The target is a hydrolase from Bacillota. Its binding site combines a helical face, where hydrophobic and charged side chains mingle, with a short strand and several loops.

Target sequence: MDTFMEAYFRELSLKCVSLGFEPRSLVHAVLVGVEAMQNNDGSLSNEERFFQAAGEVIGQGIRDHKPVFREFYLNEFHRVKDEAVQPTPLAAQCIAALKEKGYQLVLATNAIFPREGILARMAWAGLQPEDFALITTYEEFSYAKPNLGYYREILLRIGKQPQDCLMVGNDVTEDMCAAELGMDTFLITDCLINKDNVDISQFTHGTLADFYHYALALPVVGH

The starting design is a 63-residue minibinder with a long N-terminal loop and two helices: MDIGNSGLYGEEPLGITPAEFLAEFDAEMQKGEDDSLETVFAAIRRVVRRAKARYRARRAARQ

The two are predicted to dock like this:
Amino acid sequence: MDTFMEAYFRELSLKCVSLGFEPRSLVHAVLVGVEAMQNNDGSLSNEERFFQAAGEVIGQGIRDHKPVFREFYLNEFHRVKDEAVQPTPLAAQCIAALKEKGYQLVLATNAIFPREGILARMAWAGLQPEDFALITTYEEFSYAKPNLGYYREILLRIGKQPQDCLMVGNDVTEDMCAAELGMDTFLITDCLINKDNVDISQFTHGTLADFYHYALALPVVGH
Amino acid sequence: MDIGNSGLYGEEPLGITPAEFLAEFDAEMQKGEDDSLETVFAAIRRVVRRAKARYRARRAARQ
């Protein structure tokens, strides 16, 4: 069974070969574009930063194929789910519990995918877009995790102070840095990403099941 | 909440940046005989599997 990255590049390359892109150059351009989004300084949307950087590798004509990339996320991208993804219902249960208590919810997946790609990943996880006040996307965001500008853009859009927010994520580097702005954090240890082997005892942490019980114990908004 | 990392998709994290991935991908492509789709996919597979192996080894060495 292929990993997410293997399946992603296979399906994308198959789609784009018919457009005349050389496969090696396409993979190179996409990786350069992703790196550029991750290093974005807020001057362009992540979408524009991606196409600017990728276009420097494979030619600026790539911009003429934005509709093809959008269609890829609507169609072929779903084959990546079939090869790499087994969702847990517990994530949807957490969202339902928090929603019932009146919390404003943000889908704070790193803003390096188009909306259609984020919606696909939400569907795979059993999550409903209408439950979220904000879904972070590369069309609308100009920073990426772990740049604190990403979290500042969220806070501005939802009109909240950091101390009123909880960041829930599984990546020590990309998600726990929200605490530097004064946000509370909860580190999910299911499928933990800890590339630098940081001692996680310094973070509030637990399984998704632990977080579910944590969410059940939170006060109802307005009490 | 973040739902979009490779961990939620049933795979171990790679633990490398896109720039690091690209450098390894280019090195693998220089070993190959052509730039065909099959060669590209094989290079991606090798980079991914090597990155996962290094990540597992680093976790195993922790404490």

Any effect on binding described here may be plausible, but it is computed rather than measured, as are the structures. Swaps always name binder residues.

## Step 1: L37W

What does a bulkier side chain, L37W, do early in helix 2?

Result: Predicted affinity decreases, and the start remains the running best. Leucine rests against target V17 and P23. Tryptophan keeps P23 but trades V17 for S13 and L26, suggesting that its large ring fits this patch less well.

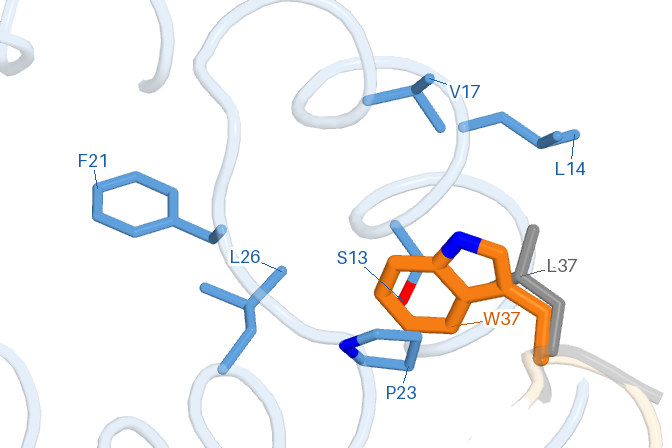
L37W near target S13, V17, P23 and L26, with the old side chain gray, the new one orange and target residues blue. Throughout, dashed lines are the polar contacts of just the one model drawn; the text counts only contacts that most of the models share.

## Step 2: D2Y and F25V

How does D2Y in the N-terminal loop fare alongside F25V in helix 1?

Result: Predicted affinity is about unchanged, and neither swap is kept. Tyrosine loses the aspartate's salt bridge to target K145 and backbone hydrogen bond to V168. Valine retains target V27 but not R24. The pose shifts, and binder I3 takes over the V168 bond, which may compensate.

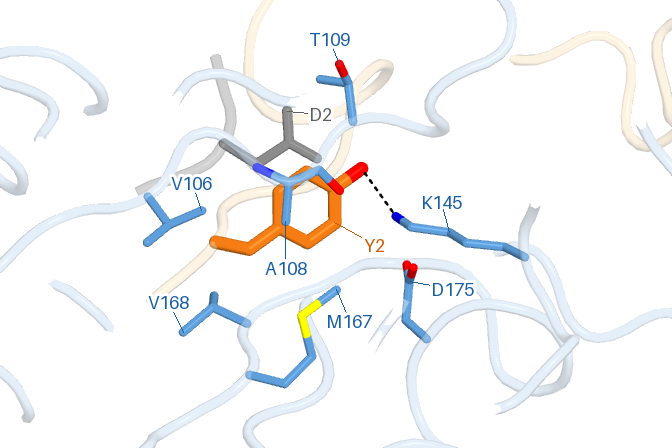
D2Y near target T109, K145, V168 and D175, with the old binder overlaid on the new pose.

## Step 3: M1Y

What happens when M1Y puts an aromatic ring at the binder's N-terminus?

Result: Predicted affinity decreases, so methionine stays. It forms backbone hydrogen bonds with target V106 and A108 and lies against V168 and F211. Tyrosine only grazes target Y103 in a shifted pose, perhaps because its rigid ring cannot fit where the flexible chain does.

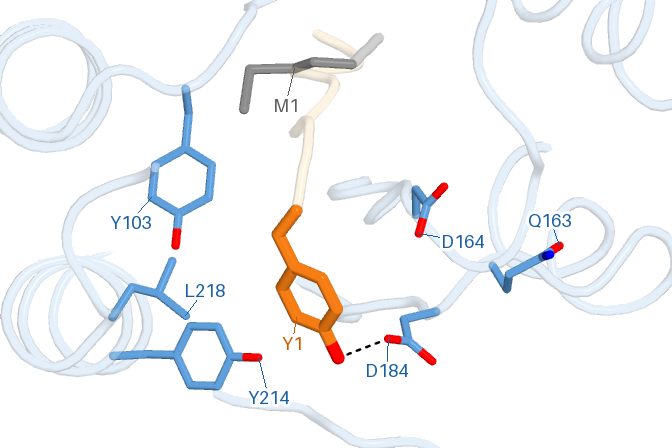
M1Y near target Y103, Y214 and L218, with the old binder overlaid on the new pose.

## Step 4: Q30D

How does the design respond to a negative charge, Q30D, in helix 1?

Result: Predicted affinity increases, making this the running best. Glutamine hardly engages target R24, whereas aspartate forms a salt bridge with it. That charge pairing is the likely reason, though hydrophobic contacts also rearrange.

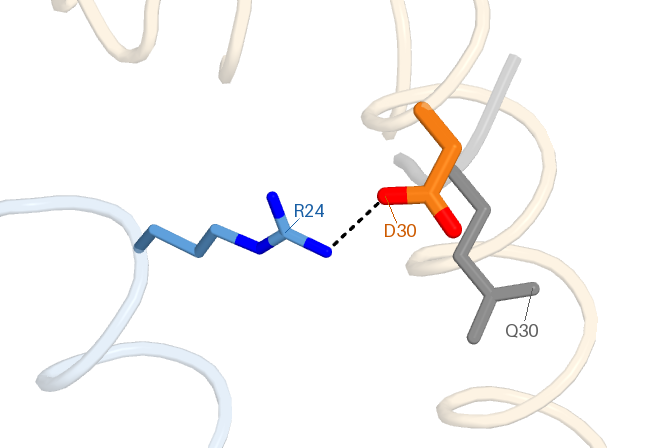
Q30D beside target R24.

## Step 5: M29D

What does an aspartate do one position earlier, as M29D?

Result: There is a large decrease in predicted affinity, and the swap is dropped. Methionine lies against target R24, but aspartate finds no lasting partner. Binder L22 and F25 also lose target V27 and H28, respectively. This position appears to need nonpolar reach more than charge.

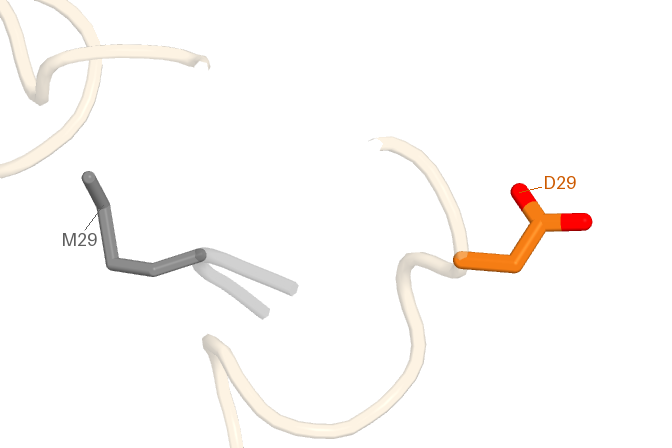
M29D, with the old binder overlaid on the new pose and no target residue close enough to draw.

## Step 6: G10M

Does adding a side chain to the N-terminal loop with G10M matter?

Result: Predicted affinity holds about level, so glycine stays. Glycine skims target C191, and methionine merely skims A84. Binder L8 gains a backbone hydrogen bond to target Q86, while binder K52 loses target T3, with no evident net benefit.

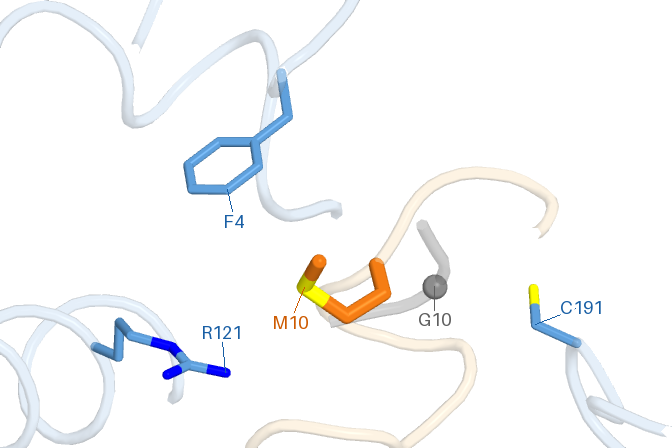
G10M with target F4, R121 and C191.

## Step 7: D35N and Y55R

What follows from combining D35N, between the helices, with Y55R in helix 2?

Result: Predicted affinity decreases sharply, and both swaps are discarded. Neutral asparagine gives up the salt bridge to target R24. Arginine loses the tyrosine's contact with target K195, whose positive charge may repel it. Either swap or both could be responsible.

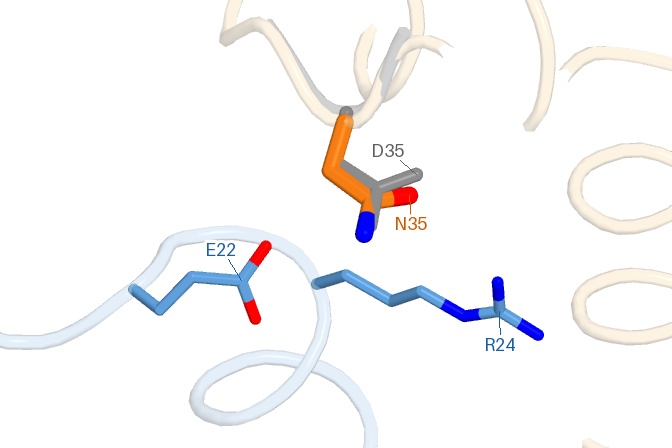
D35N near target E22 and R24.

## Step 8: Y9E

What is the effect of trading a loop aromatic for an acid, Y9E?

Result: Little changes in predicted affinity, and tyrosine is retained. It touches target R121 and hydrogen-bonds to that residue's backbone. Glutamate keeps the contact but forms a salt bridge instead, apparently an even exchange once salt bridges lost from helix 2 are included.

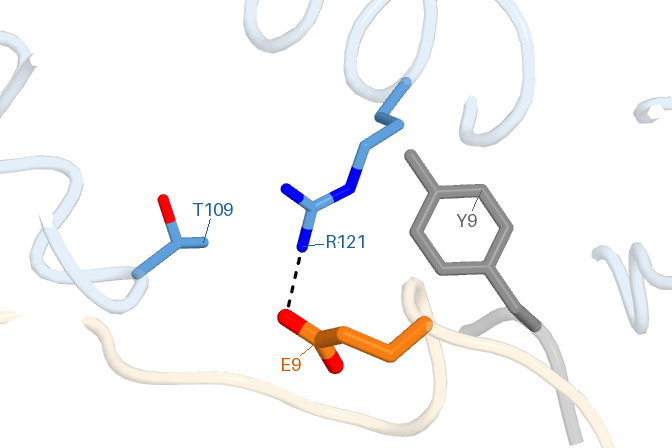
Y9E near target T109 and R121, with the old binder overlaid on the new pose.

## Step 9: G15E

How does G15E fare in the loop just before helix 1?

Result: The swap increases predicted affinity and joins Q30D in the running best. Glycine has no persistent contact, while glutamate hydrogen-bonds to the backbone of target N194. Binder Y9 also gains a backbone bond to target Q86, so the loop may be better anchored.

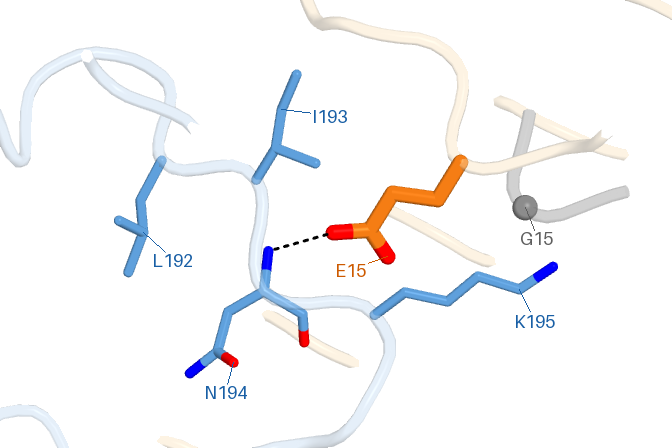
G15E beside target L192, I193, N194 and K195.

## Step 10: R45S

What happens when R45S shortens and neutralizes a side chain in helix 2?

Result: Predicted affinity stays much the same, as arginine's salt bridge to target D2 and contact with E6 give way to a serine hydrogen bond with E6. That bond and new contacts elsewhere may offset the loss. The swap is not carried forward.

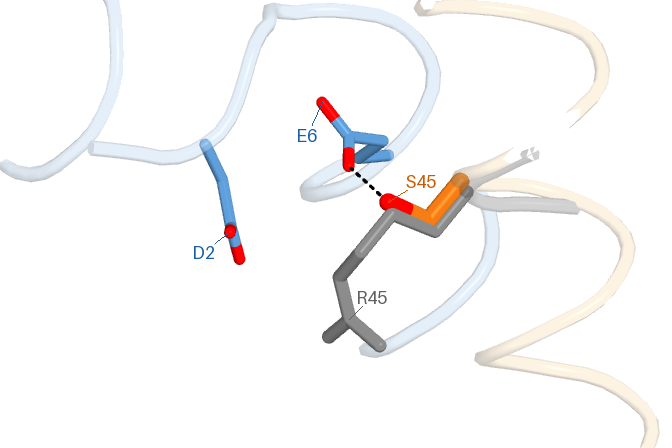
R45S near target D2 and E6.

## Step 11: D26E and R59V

What do D26E in helix 1 and R59V in helix 2 do together?

Result: Predicted affinity increases, and both enter the running best. Glutamate preserves the salt bridge to target R24 and hydrogen bond to H28, and its longer chain now also leans on H28. Binder position 59 has no stable contact before or after. The contacts point toward D26E, but neither swap is tested alone.

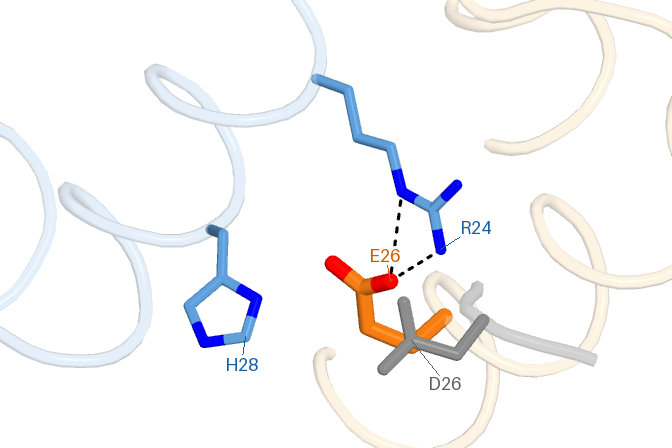
D26E beside target R24 and H28.

## Step 12: F21N and F25M

What comes of replacing two rings in helix 1 through F21N and F25M?

Result: Predicted affinity decreases steeply, so both phenylalanines remain. Polar asparagine scarcely reaches target L31, while methionine leaves target R24 and V27 for L31. Binder E26 also loses its salt bridge to R24. Disrupted hydrophobic packing is a likely cause, though each swap's share is unknown.

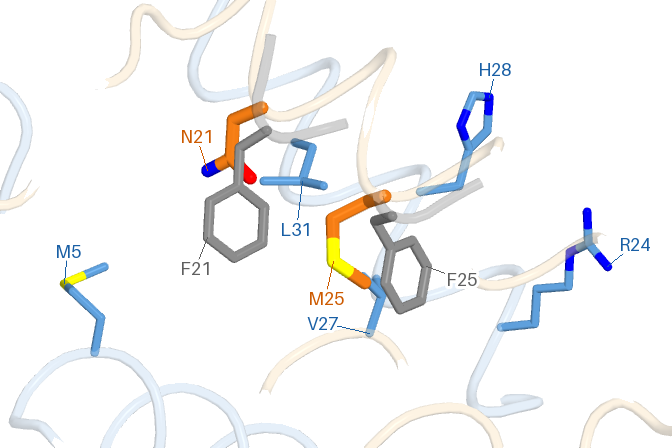
F21N and F25M among target M5, R24, V27, H28 and L31.

## Step 13: F21Y

What if F21Y keeps the ring and adds a hydroxyl?

Result: The swap decreases predicted affinity and is set aside. Tyrosine retains target L31 and adds F9, so local contacts alone do not explain it. Placing a hydroxyl in nonpolar surroundings may be costly, and binder R45 also loses its salt bridge to target E6.

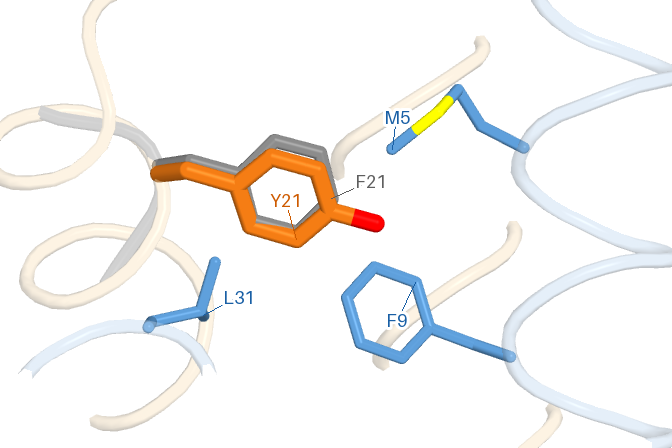
F21Y near target M5, F9 and L31.

## Step 14: D2S and I3L

How do D2S and I3L, near the N-terminus, affect the design?

Result: Predicted affinity is roughly unchanged, and neither is adopted. Both positions disengage: serine loses the aspartate's links to target T109, K145 and V168, and leucine loses the isoleucine's contacts with L107 and M122. Removing a negative charge near target D175 might compensate, but the contacts do not readily explain this tolerance.

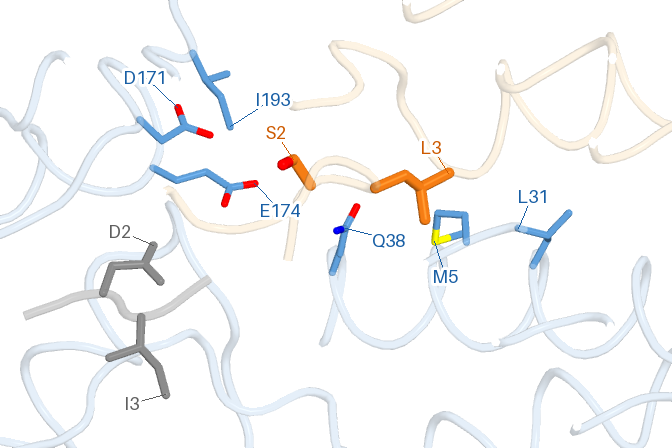
D2S and I3L near target M5, L31, D171 and E174, with the old binder overlaid on the new pose.

## Step 15: I16V and R45K

What do two conservative swaps, I16V in the loop and R45K in helix 2, bring?

Result: Predicted affinity remains about level, and the running best stands. Valine, like isoleucine, only brushes target K195. Lysine stays against target E6 but loses the salt bridges to target D2 and E6, again suggesting that arginine is dispensable here.

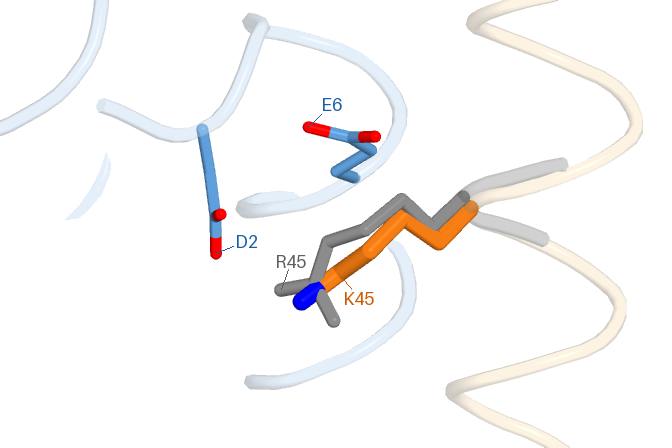
R45K beside target D2 and E6.

## Step 16: G10L

How does a branched hydrophobic side chain, G10L, fare in the N-terminal loop?

Result: No clear change in predicted affinity follows, so glycine remains. Where glycine grazes target Q86, leucine settles against T88. Binder M1, D2 and L8 lose backbone hydrogen bonds to the target, possibly cancelling that gain.

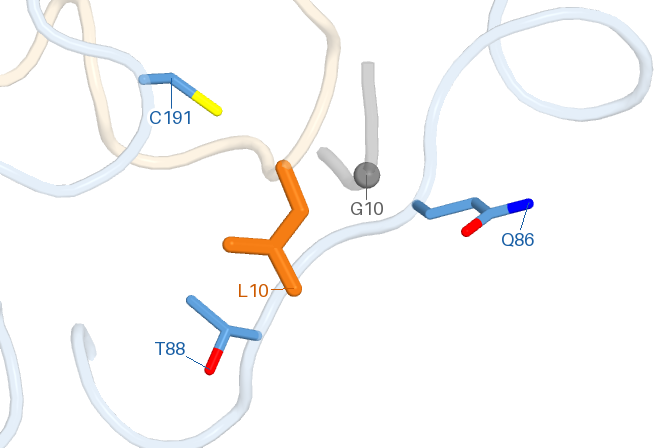
G10L near target Q86, T88 and C191.

## Step 17: E15Y

What happens when E15Y puts a ring in the loop before helix 1?

Result: Predicted affinity decreases, and glutamate is kept. Tyrosine preserves the contact with target I193 and the hydrogen bond to N194's backbone, and adds K195. However, binder L8 and Y9 lose backbone bonds to target T88 and Q86, so the ring may unsettle the rest of the loop.

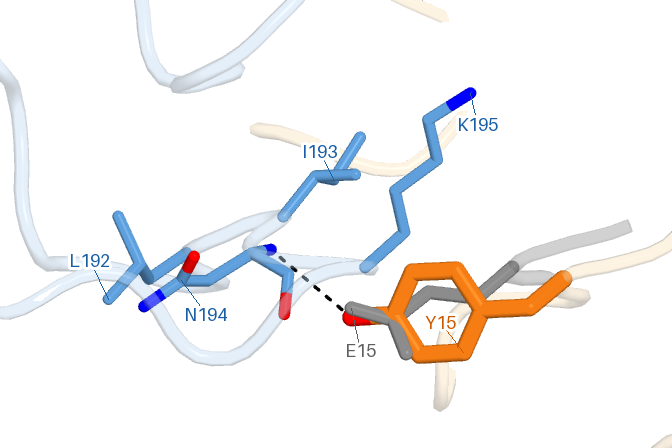
E15Y beside target L192, I193, N194 and K195.

## The overall best

The design from step 11 ranks highest. It carries G15E, D26E, Q30D and R59V, with a large increase in predicted affinity over the start and a confidently modelled interface.

Final sequence: MDIGNSGLYGEEPLEITPAEFLAEFEAEMDKGEDDSLETVFAAIRRVVRRAKARYRARVAARQ

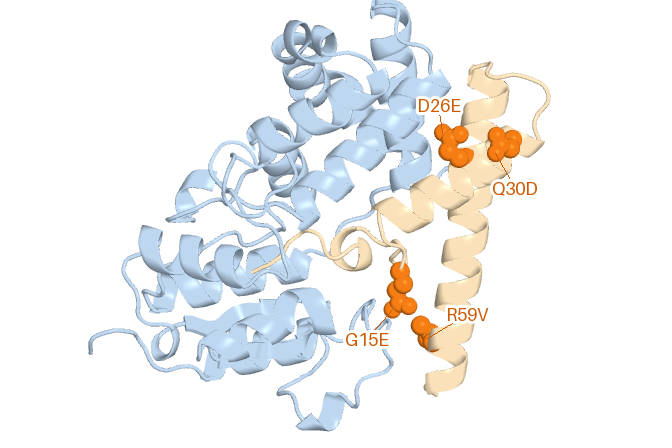
The final complex, with the target pale blue, the binder pale orange and side chains that differ from the start as orange spheres.

## What this target wants

The predictions favor surrounding target R24 with both acidic and nonpolar side chains. Binder E26, D30 and D35 supply salt bridges, while F25, M29 and V40 supply packing. Nearby, binder F21, L22 and F25 cover the patch formed by target V27, H28 and L31, and binder L37 meets target P23.

In the N-terminal loop, the predictions favor methionine over tyrosine at binder position 1, and glutamate over glycine or tyrosine at 15, beside target N194. Binder positions 2, 3, 9, 10 and 45 tolerate the swaps tried, so a modelled contact is not necessarily an essential one.

The swaps to avoid, judging by predicted affinity, are aspartate at binder position 29, tryptophan at 37, and tyrosine at 1, 15 or 21, along with the pairs F21N with F25M and D35N with Y55R. Added charge appears most useful where it reaches a partner without sacrificing hydrophobic contact.